# Substitutions in a minibinder against an acetyltransferase

Acetyltransferase target: MTPQECWNEYKAINPEIGDEIDAWAFGVAPDLLAELVVQGVKTATASAYDEYVHYEEELPKVGDLDVVLDGQGQAVAIIETTKVTVLPFRDVSADHAYKEGEGDRSLAYWCQVHEELFTKWLAEIGLSFSPASKVVLEEFQVVYKSVKD

Starting binder: GPKSAIVIVVVINNGEEVRVTIEVQIDDEGQPSAAVVVDPPYEGVRFRITRDEIDVVIRINARRLEISIDLESNPFTVRWRFGDESDTLHVTPN

This is the structural model for those sequences.
Amino acid sequence: MTPQECWNEYKAINPEIGDEIDAWAFGVAPDLLAELVVQGVKTATASAYDEYVHYEEELPKVGDLDVVLDGQGQAVAIIETTKVTVLPFRDVSADHAYKEGEGDRSLAYWCQVHEELFTKWLAEIGLSFSPASKVVLEEFQVVYKSVKD
Amino acid sequence: GPKSAIVIVVVINNGEEVRVTIEVQIDDEGQPSAAVVVDPPYEGVRFRITRDEIDVVIRINARRLEISIDLESNPFTVRWRFGDESDTLHVTPN
């Protein structure tokens, strides 16, 4: 299912949504993470705040709708952002790590993976990452599934 | 009436060619749609489609290739940026 087909199916049952479609795949393990979203295991995500600044992008907002893609670019779900938090990496909670649904869902696992990832990604654009660096945390809920169990 | 266009952007990442093909369709009601193909395939594709613009961001490892297609212009104005490289091209819809 294409992102446009998925959006149009959801619009048929929620005609208040507009024609603007935001669709994306997770930057790491997109098939796995898309499946975790569909299963309700993953209800949060995180990104480096300095990427938004570097690329002059607007932060996500509560109520934003996004089409989640798998690694083949196919739509699996539409999610609605329910919470946005910007804070230092060192202040991320175990509750957030659990909501990300990755690995053993522990804070220790989450911190190890994300510190390595953000350090690598920011270094490729000439930026550094440390425990004081800001992250953008998003919580979300699935409002439409295009992949049926 | 309906229109179509093919947008091709090619960049070099670490000595290797990355080709992005965006197939744009405009239906009879003026609603745009797009299919994005990246070769070699990369994870982390994001796009936004409005009536007036298509924006595509491709994460190539930790770098971003940003492409915008202005659908209000004729021919379509396509702008892209990849690190310090950028260009503007024009694509005539069919």

Every structure and outcome here comes from computation, not measurement.

## R46S

Binder Arg46 forms a salt bridge with target Asp22 and rests against target Trp24. What does serine do in its place?

Prediction: Computed binding holds steady, so the parent sequence stays. Ser46 still touches Trp24, and the lost salt bridge appears dispensable.

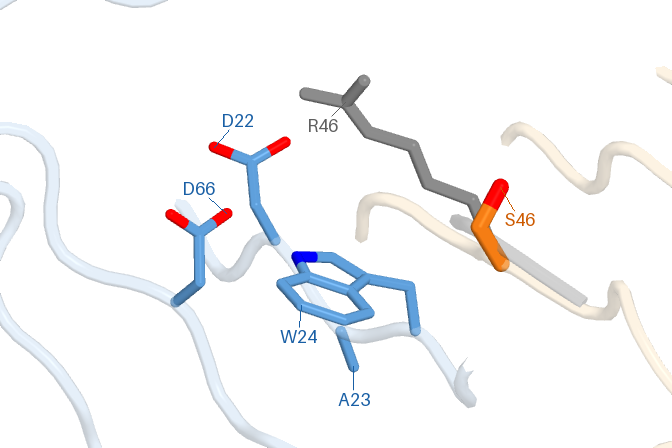
R46S near target Asp22 and Trp24, with the old side chain gray, the new one orange and target residues blue. Only one of the repeated predictions is pictured each time, with dashes for its possible hydrogen bonds; the discussion ignores those that don't recur across predictions.

## A62S

Binder Ala62, in a loop, leans on target Trp121. How does adding a hydroxyl affect the interface?

Prediction: The mutant ties with the parent sequence and is set aside. Ser62 gains contacts, including hydrogen bonds to target Glu51 and, through its backbone, target Tyr55. Why these bring no advantage is unclear.

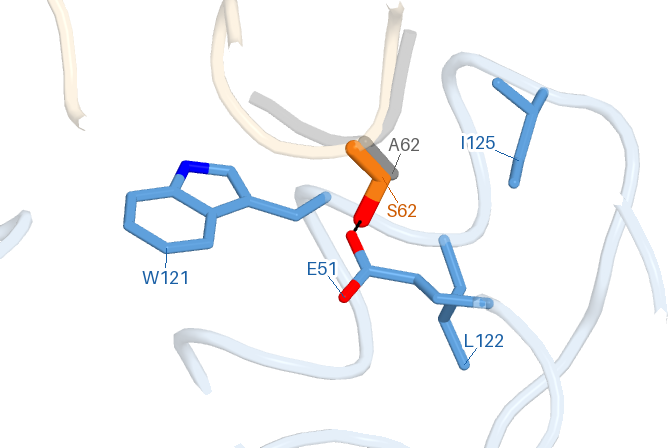
A62S near target Glu51 and Trp121, with the old binder overlaid on the new pose.

## R59L and A62S

Binder Arg59 pairs with target Glu51, while binder Ala62 touches target Trp121. What follows from leucine at 59 and serine at 62?

Prediction: The modelled interface is about as good, and neither substitution is kept. Leu59 grazes target Gly27, and Ser62 meets target Lys120. Binder Arg64 also loses its salt bridge to Glu51, but binder Arg46 gains one to target Glu57, perhaps compensating.

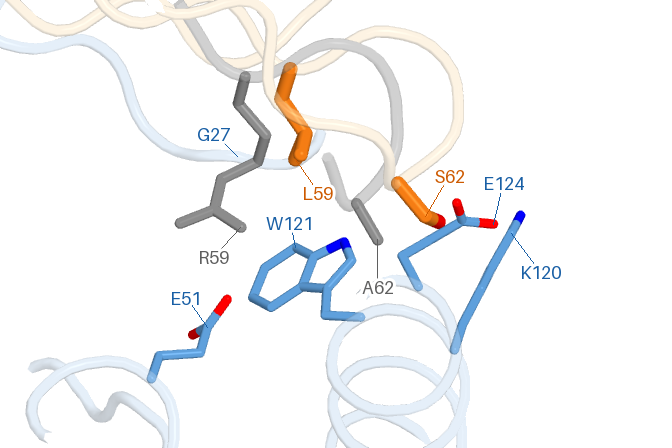
R59L and A62S with target Gly27, Glu51, Lys120 and Trp121.

## T50Y

Binder Thr50, on a strand, lies against target Glu20. How does the larger tyrosine fare?

Prediction: Predicted affinity is essentially unchanged, and threonine stays. Tyr50 finds no lasting partner, suggesting that the original contact contributes little.

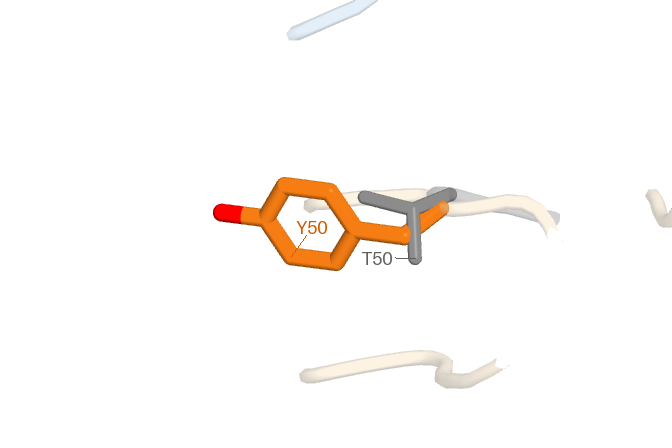
T50Y with the old binder overlaid on the new pose and no target residue near enough to draw.

## I49A

The backbone of binder Ile49 hydrogen-bonds to that of target Ile21. What happens when the side chain shrinks to alanine?

Prediction: The mutant comes out level and is not adopted. Ala49 preserves the backbone bond, which probably matters more than side-chain size here.

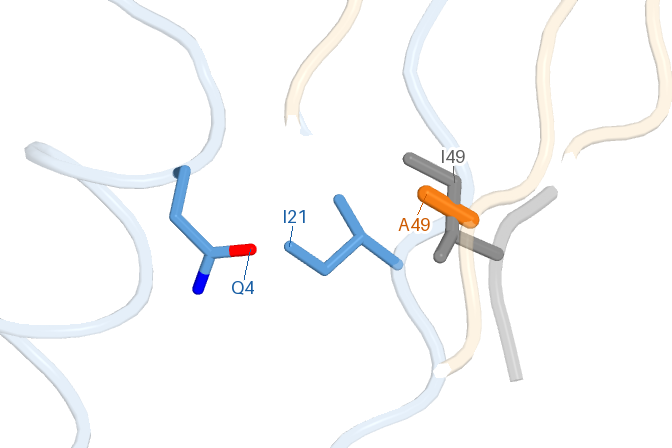
I49A with target Gln4 and Ile21.

## R64M

Binder Arg64 forms salt bridges with target Glu51 and Glu57, and both touches and hydrogen-bonds to target Tyr55. What is the effect of methionine?

Prediction: Computed binding goes down, so arginine remains. The mutant cannot be placed reliably on the target. Methionine is long but uncharged, and likely a poor match for this acidic patch.

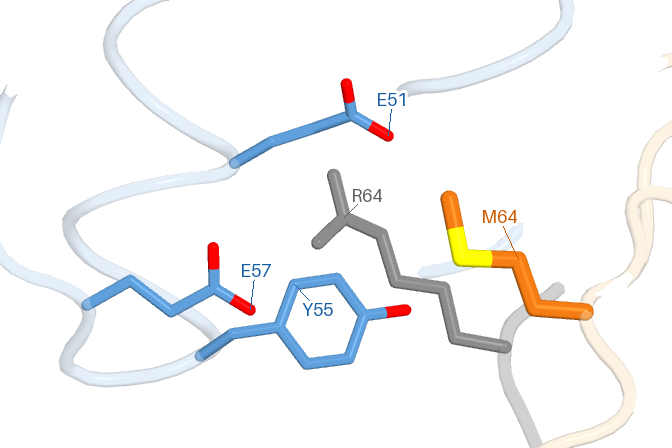
R64M with target Glu51, Tyr55 and Glu57.

## R46H

Binder Arg46 contacts target Asp22 and Trp24. How does histidine compare?

Prediction: Neither version leads in the prediction, and the parent sequence stands. Like serine, His46 retains only the Trp24 contact, again implying that the Asp22 salt bridge is optional.

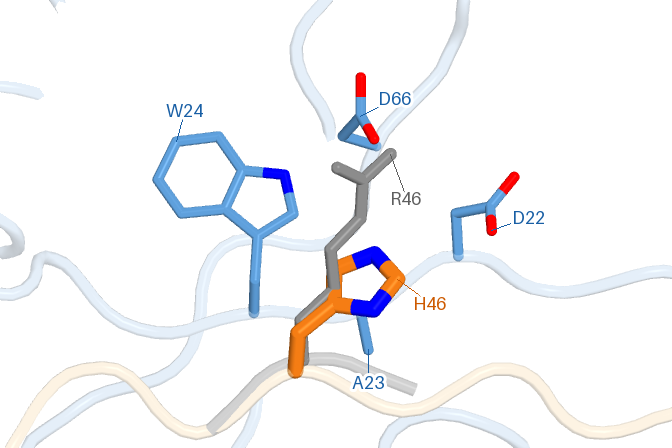
R46H beside target Asp22 and Trp24.

## R64W

Binder Arg64 reaches target Glu51, Tyr55 and Glu57. What does an aromatic tryptophan do here?

Prediction: The modelled interface deteriorates sharply, and the substitution is dropped. No dependable binding pose emerges. Both replacements at 64 remove the positive charge, and tryptophan's rigid bulk may add a further penalty.

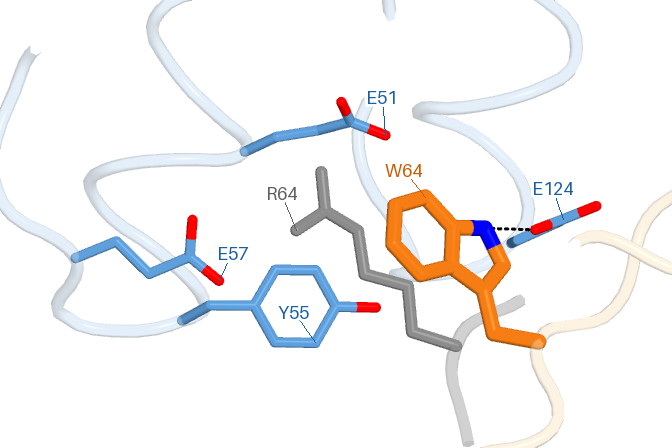
R64W with target Glu51, Tyr55, Glu57 and Glu124.

## R59A

Binder Arg59 makes a salt bridge to target Glu51. What comes of trimming it to alanine?

Prediction: Computed binding hardly moves, leaving the parent sequence in place. Ala59 has no stable target contact, but binder Arg46 again picks up target Glu57, possibly offsetting the loss.

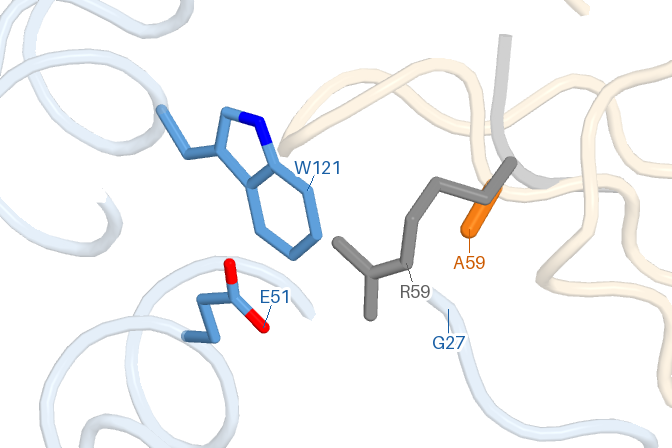
R59A with target Gly27, Glu51 and Trp121.

## S33D

Binder Ser33, on a strand, touches target Gln4 near the start of a helix. How does negatively charged aspartate fare?

Prediction: Predicted affinity increases greatly, and this mutant becomes the parent sequence. Asp33 sits against target Thr2 and Gln4, hydrogen-bonding to Thr2 and to the Gln4 backbone. A helix's first turn offers free backbone NH groups and a partial positive charge, which probably suit the carboxylate.

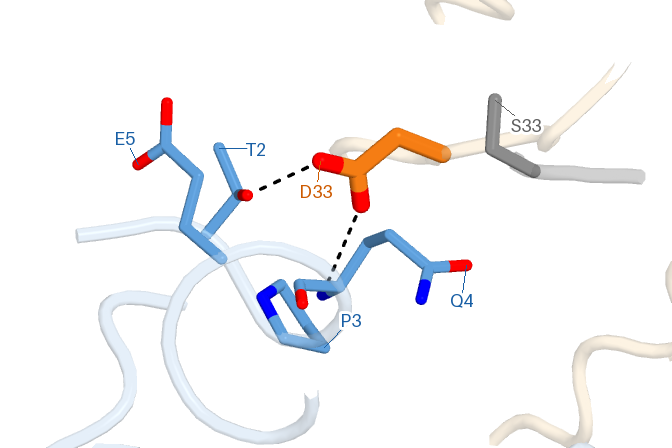
S33D beside target Thr2, Pro3, Gln4 and Glu5.

## R59I

In the new parent sequence, binder Arg59 pairs with target Glu51 and leans on target Trp121. What changes with isoleucine?

Prediction: The modelled interface is no better or worse, and Arg59 stays. Ile59 makes no persistent contact. Together with the leucine and alanine mutants, this suggests a tolerant position.

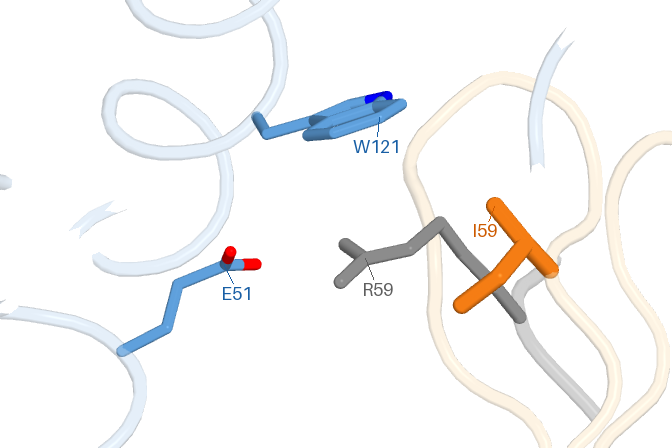
R59I with target Glu51 and Trp121.

## E43M and R48G

Binder Glu43 lies along target Gly27, Val28 and Pro30 and hydrogen-bonds to the backbone of target Ala29. Binder Arg48 forms salt bridges with target Glu20 and Asp22. How do methionine at 43 and glycine at 48 fare together?

Prediction: The mutant comes out behind in the prediction and is discarded. Met43 touches target Gly27 and Trp121, while Gly48 only brushes target Glu20 and Ile21. Binder Val45 and Asp33 lose their hydrogen bonds to the backbones of target Ala25 and Gln4, respectively. Flexible glycine may loosen the strand pairing, but neither substitution is tested alone.

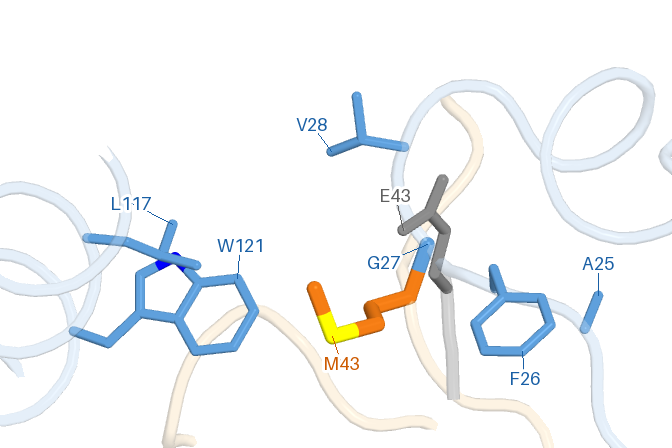
E43M near target Gly27, Val28 and Trp121, with the old binder overlaid on the new pose.

## R48H

Binder Arg48 pairs with the charges of target Glu20 and Asp22. What happens with histidine instead?

Prediction: Computed binding goes up, and R48H joins the parent sequence. His48 rests on Glu20 and hydrogen-bonds to Asp22. A compact polar ring may fit here better than a long, flexible arginine, even without salt bridges.

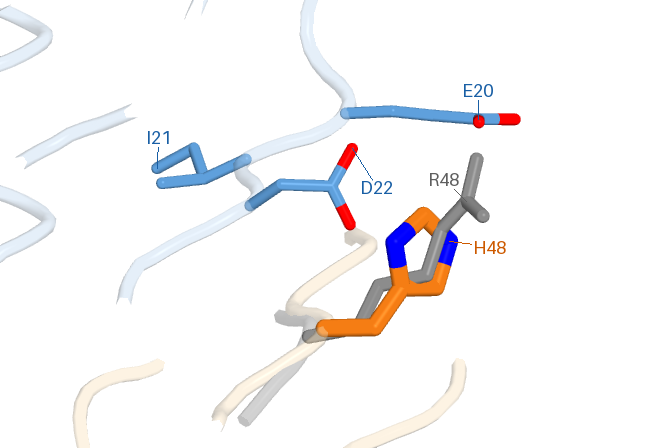
R48H beside target Glu20, Ile21 and Asp22.

## F47L

Binder Phe47 shares a backbone hydrogen bond with target Ala23 and presses against both that residue and target Leu69. How does leucine compare?

Prediction: The modelled interface improves, so F47L is carried forward. Leu47 keeps both interactions with Ala23 but no longer reaches Leu69, and binder Glu43 gains contact with target Val28. The smaller hydrophobic side chain may let the strands settle together, although the contacts do not establish this.

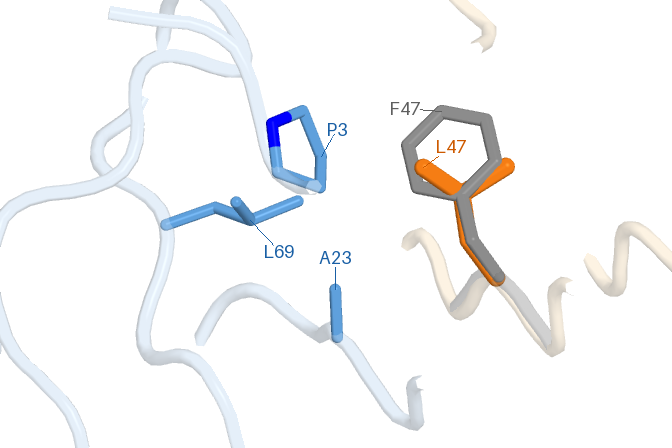
F47L with target Pro3, Ala23 and Leu69.

## A35V and N61D

Binder Ala35, on a strand, has no consistent target contact, and binder Asn61, in a loop, only skims target Trp121 and Glu124. What results from valine at 35 and aspartate at 61?

Prediction: The mutant comes out ahead in the prediction, and both substitutions are kept. Val35 nestles against target Thr2 and Gly73, whereas Asp61 has no regular partner. Binder Glu43 shifts from target Ala29 and Pro30 to target Lys120 and Trp121, and binder His48 adds a hydrogen bond to the backbone of target Ile21. Valine may fill a gap, but its effect cannot be separated from that of aspartate.

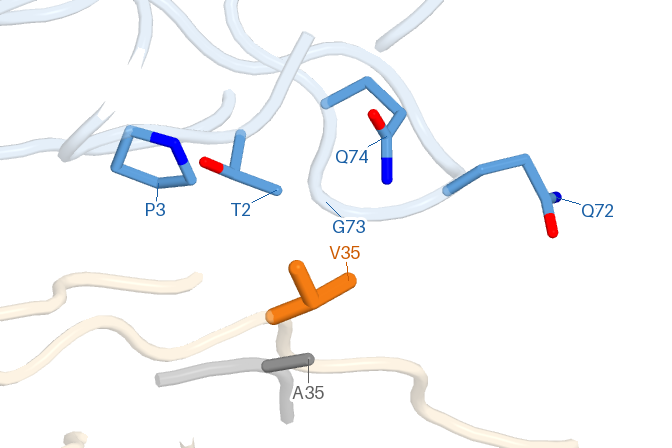
A35V near target Thr2, Pro3 and Gly73.

## What the predictions favor

The best design combines S33D, A35V, F47L, R48H and N61D. Its interface is modelled with confidence, and its predicted affinity is far above that of the starting binder.

Final binder: GPKSAIVIVVVINNGEEVRVTIEVQIDDEGQPDAVVVVDPPYEGVRLHITRDEIDVVIRIDARRLEISIDLESNPFTVRWRFGDESDTLHVTPN

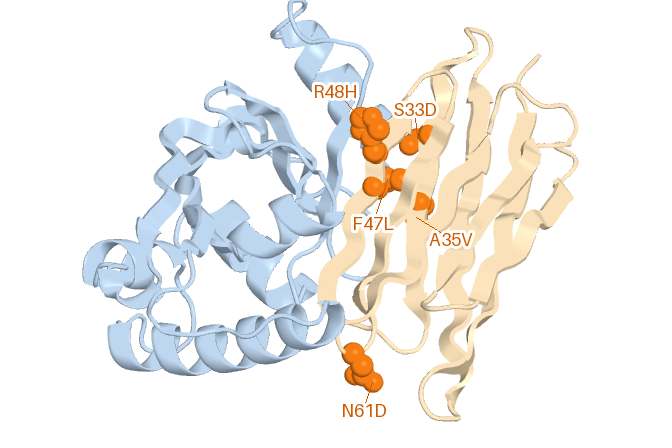
The final complex, with the target pale blue, the binder pale orange and side chains that differ from the start as orange spheres.

The predictions favor a binder strand running along the target's, with backbone hydrogen bonds from binder positions 44, 45, 47 and 49 to target Gly27, Ala25, Ala23 and Ile21. On that binder strand, they prefer leucine to phenylalanine at 47 and histidine to arginine at 48.

Two charged binder residues appear to anchor the interface: aspartate at 33, facing the helix start at target Thr2 and Gln4, and arginine at 64, facing target Tyr55 and Glu57. Valine at binder position 35 and aspartate at 61 are favored as a pair, while positions 46, 49, 50, 59 and 62 tolerate the side chains tried. The predictions argue against trading binder Arg64 for an uncharged hydrophobic residue, and against combining methionine at 43 with glycine at 48.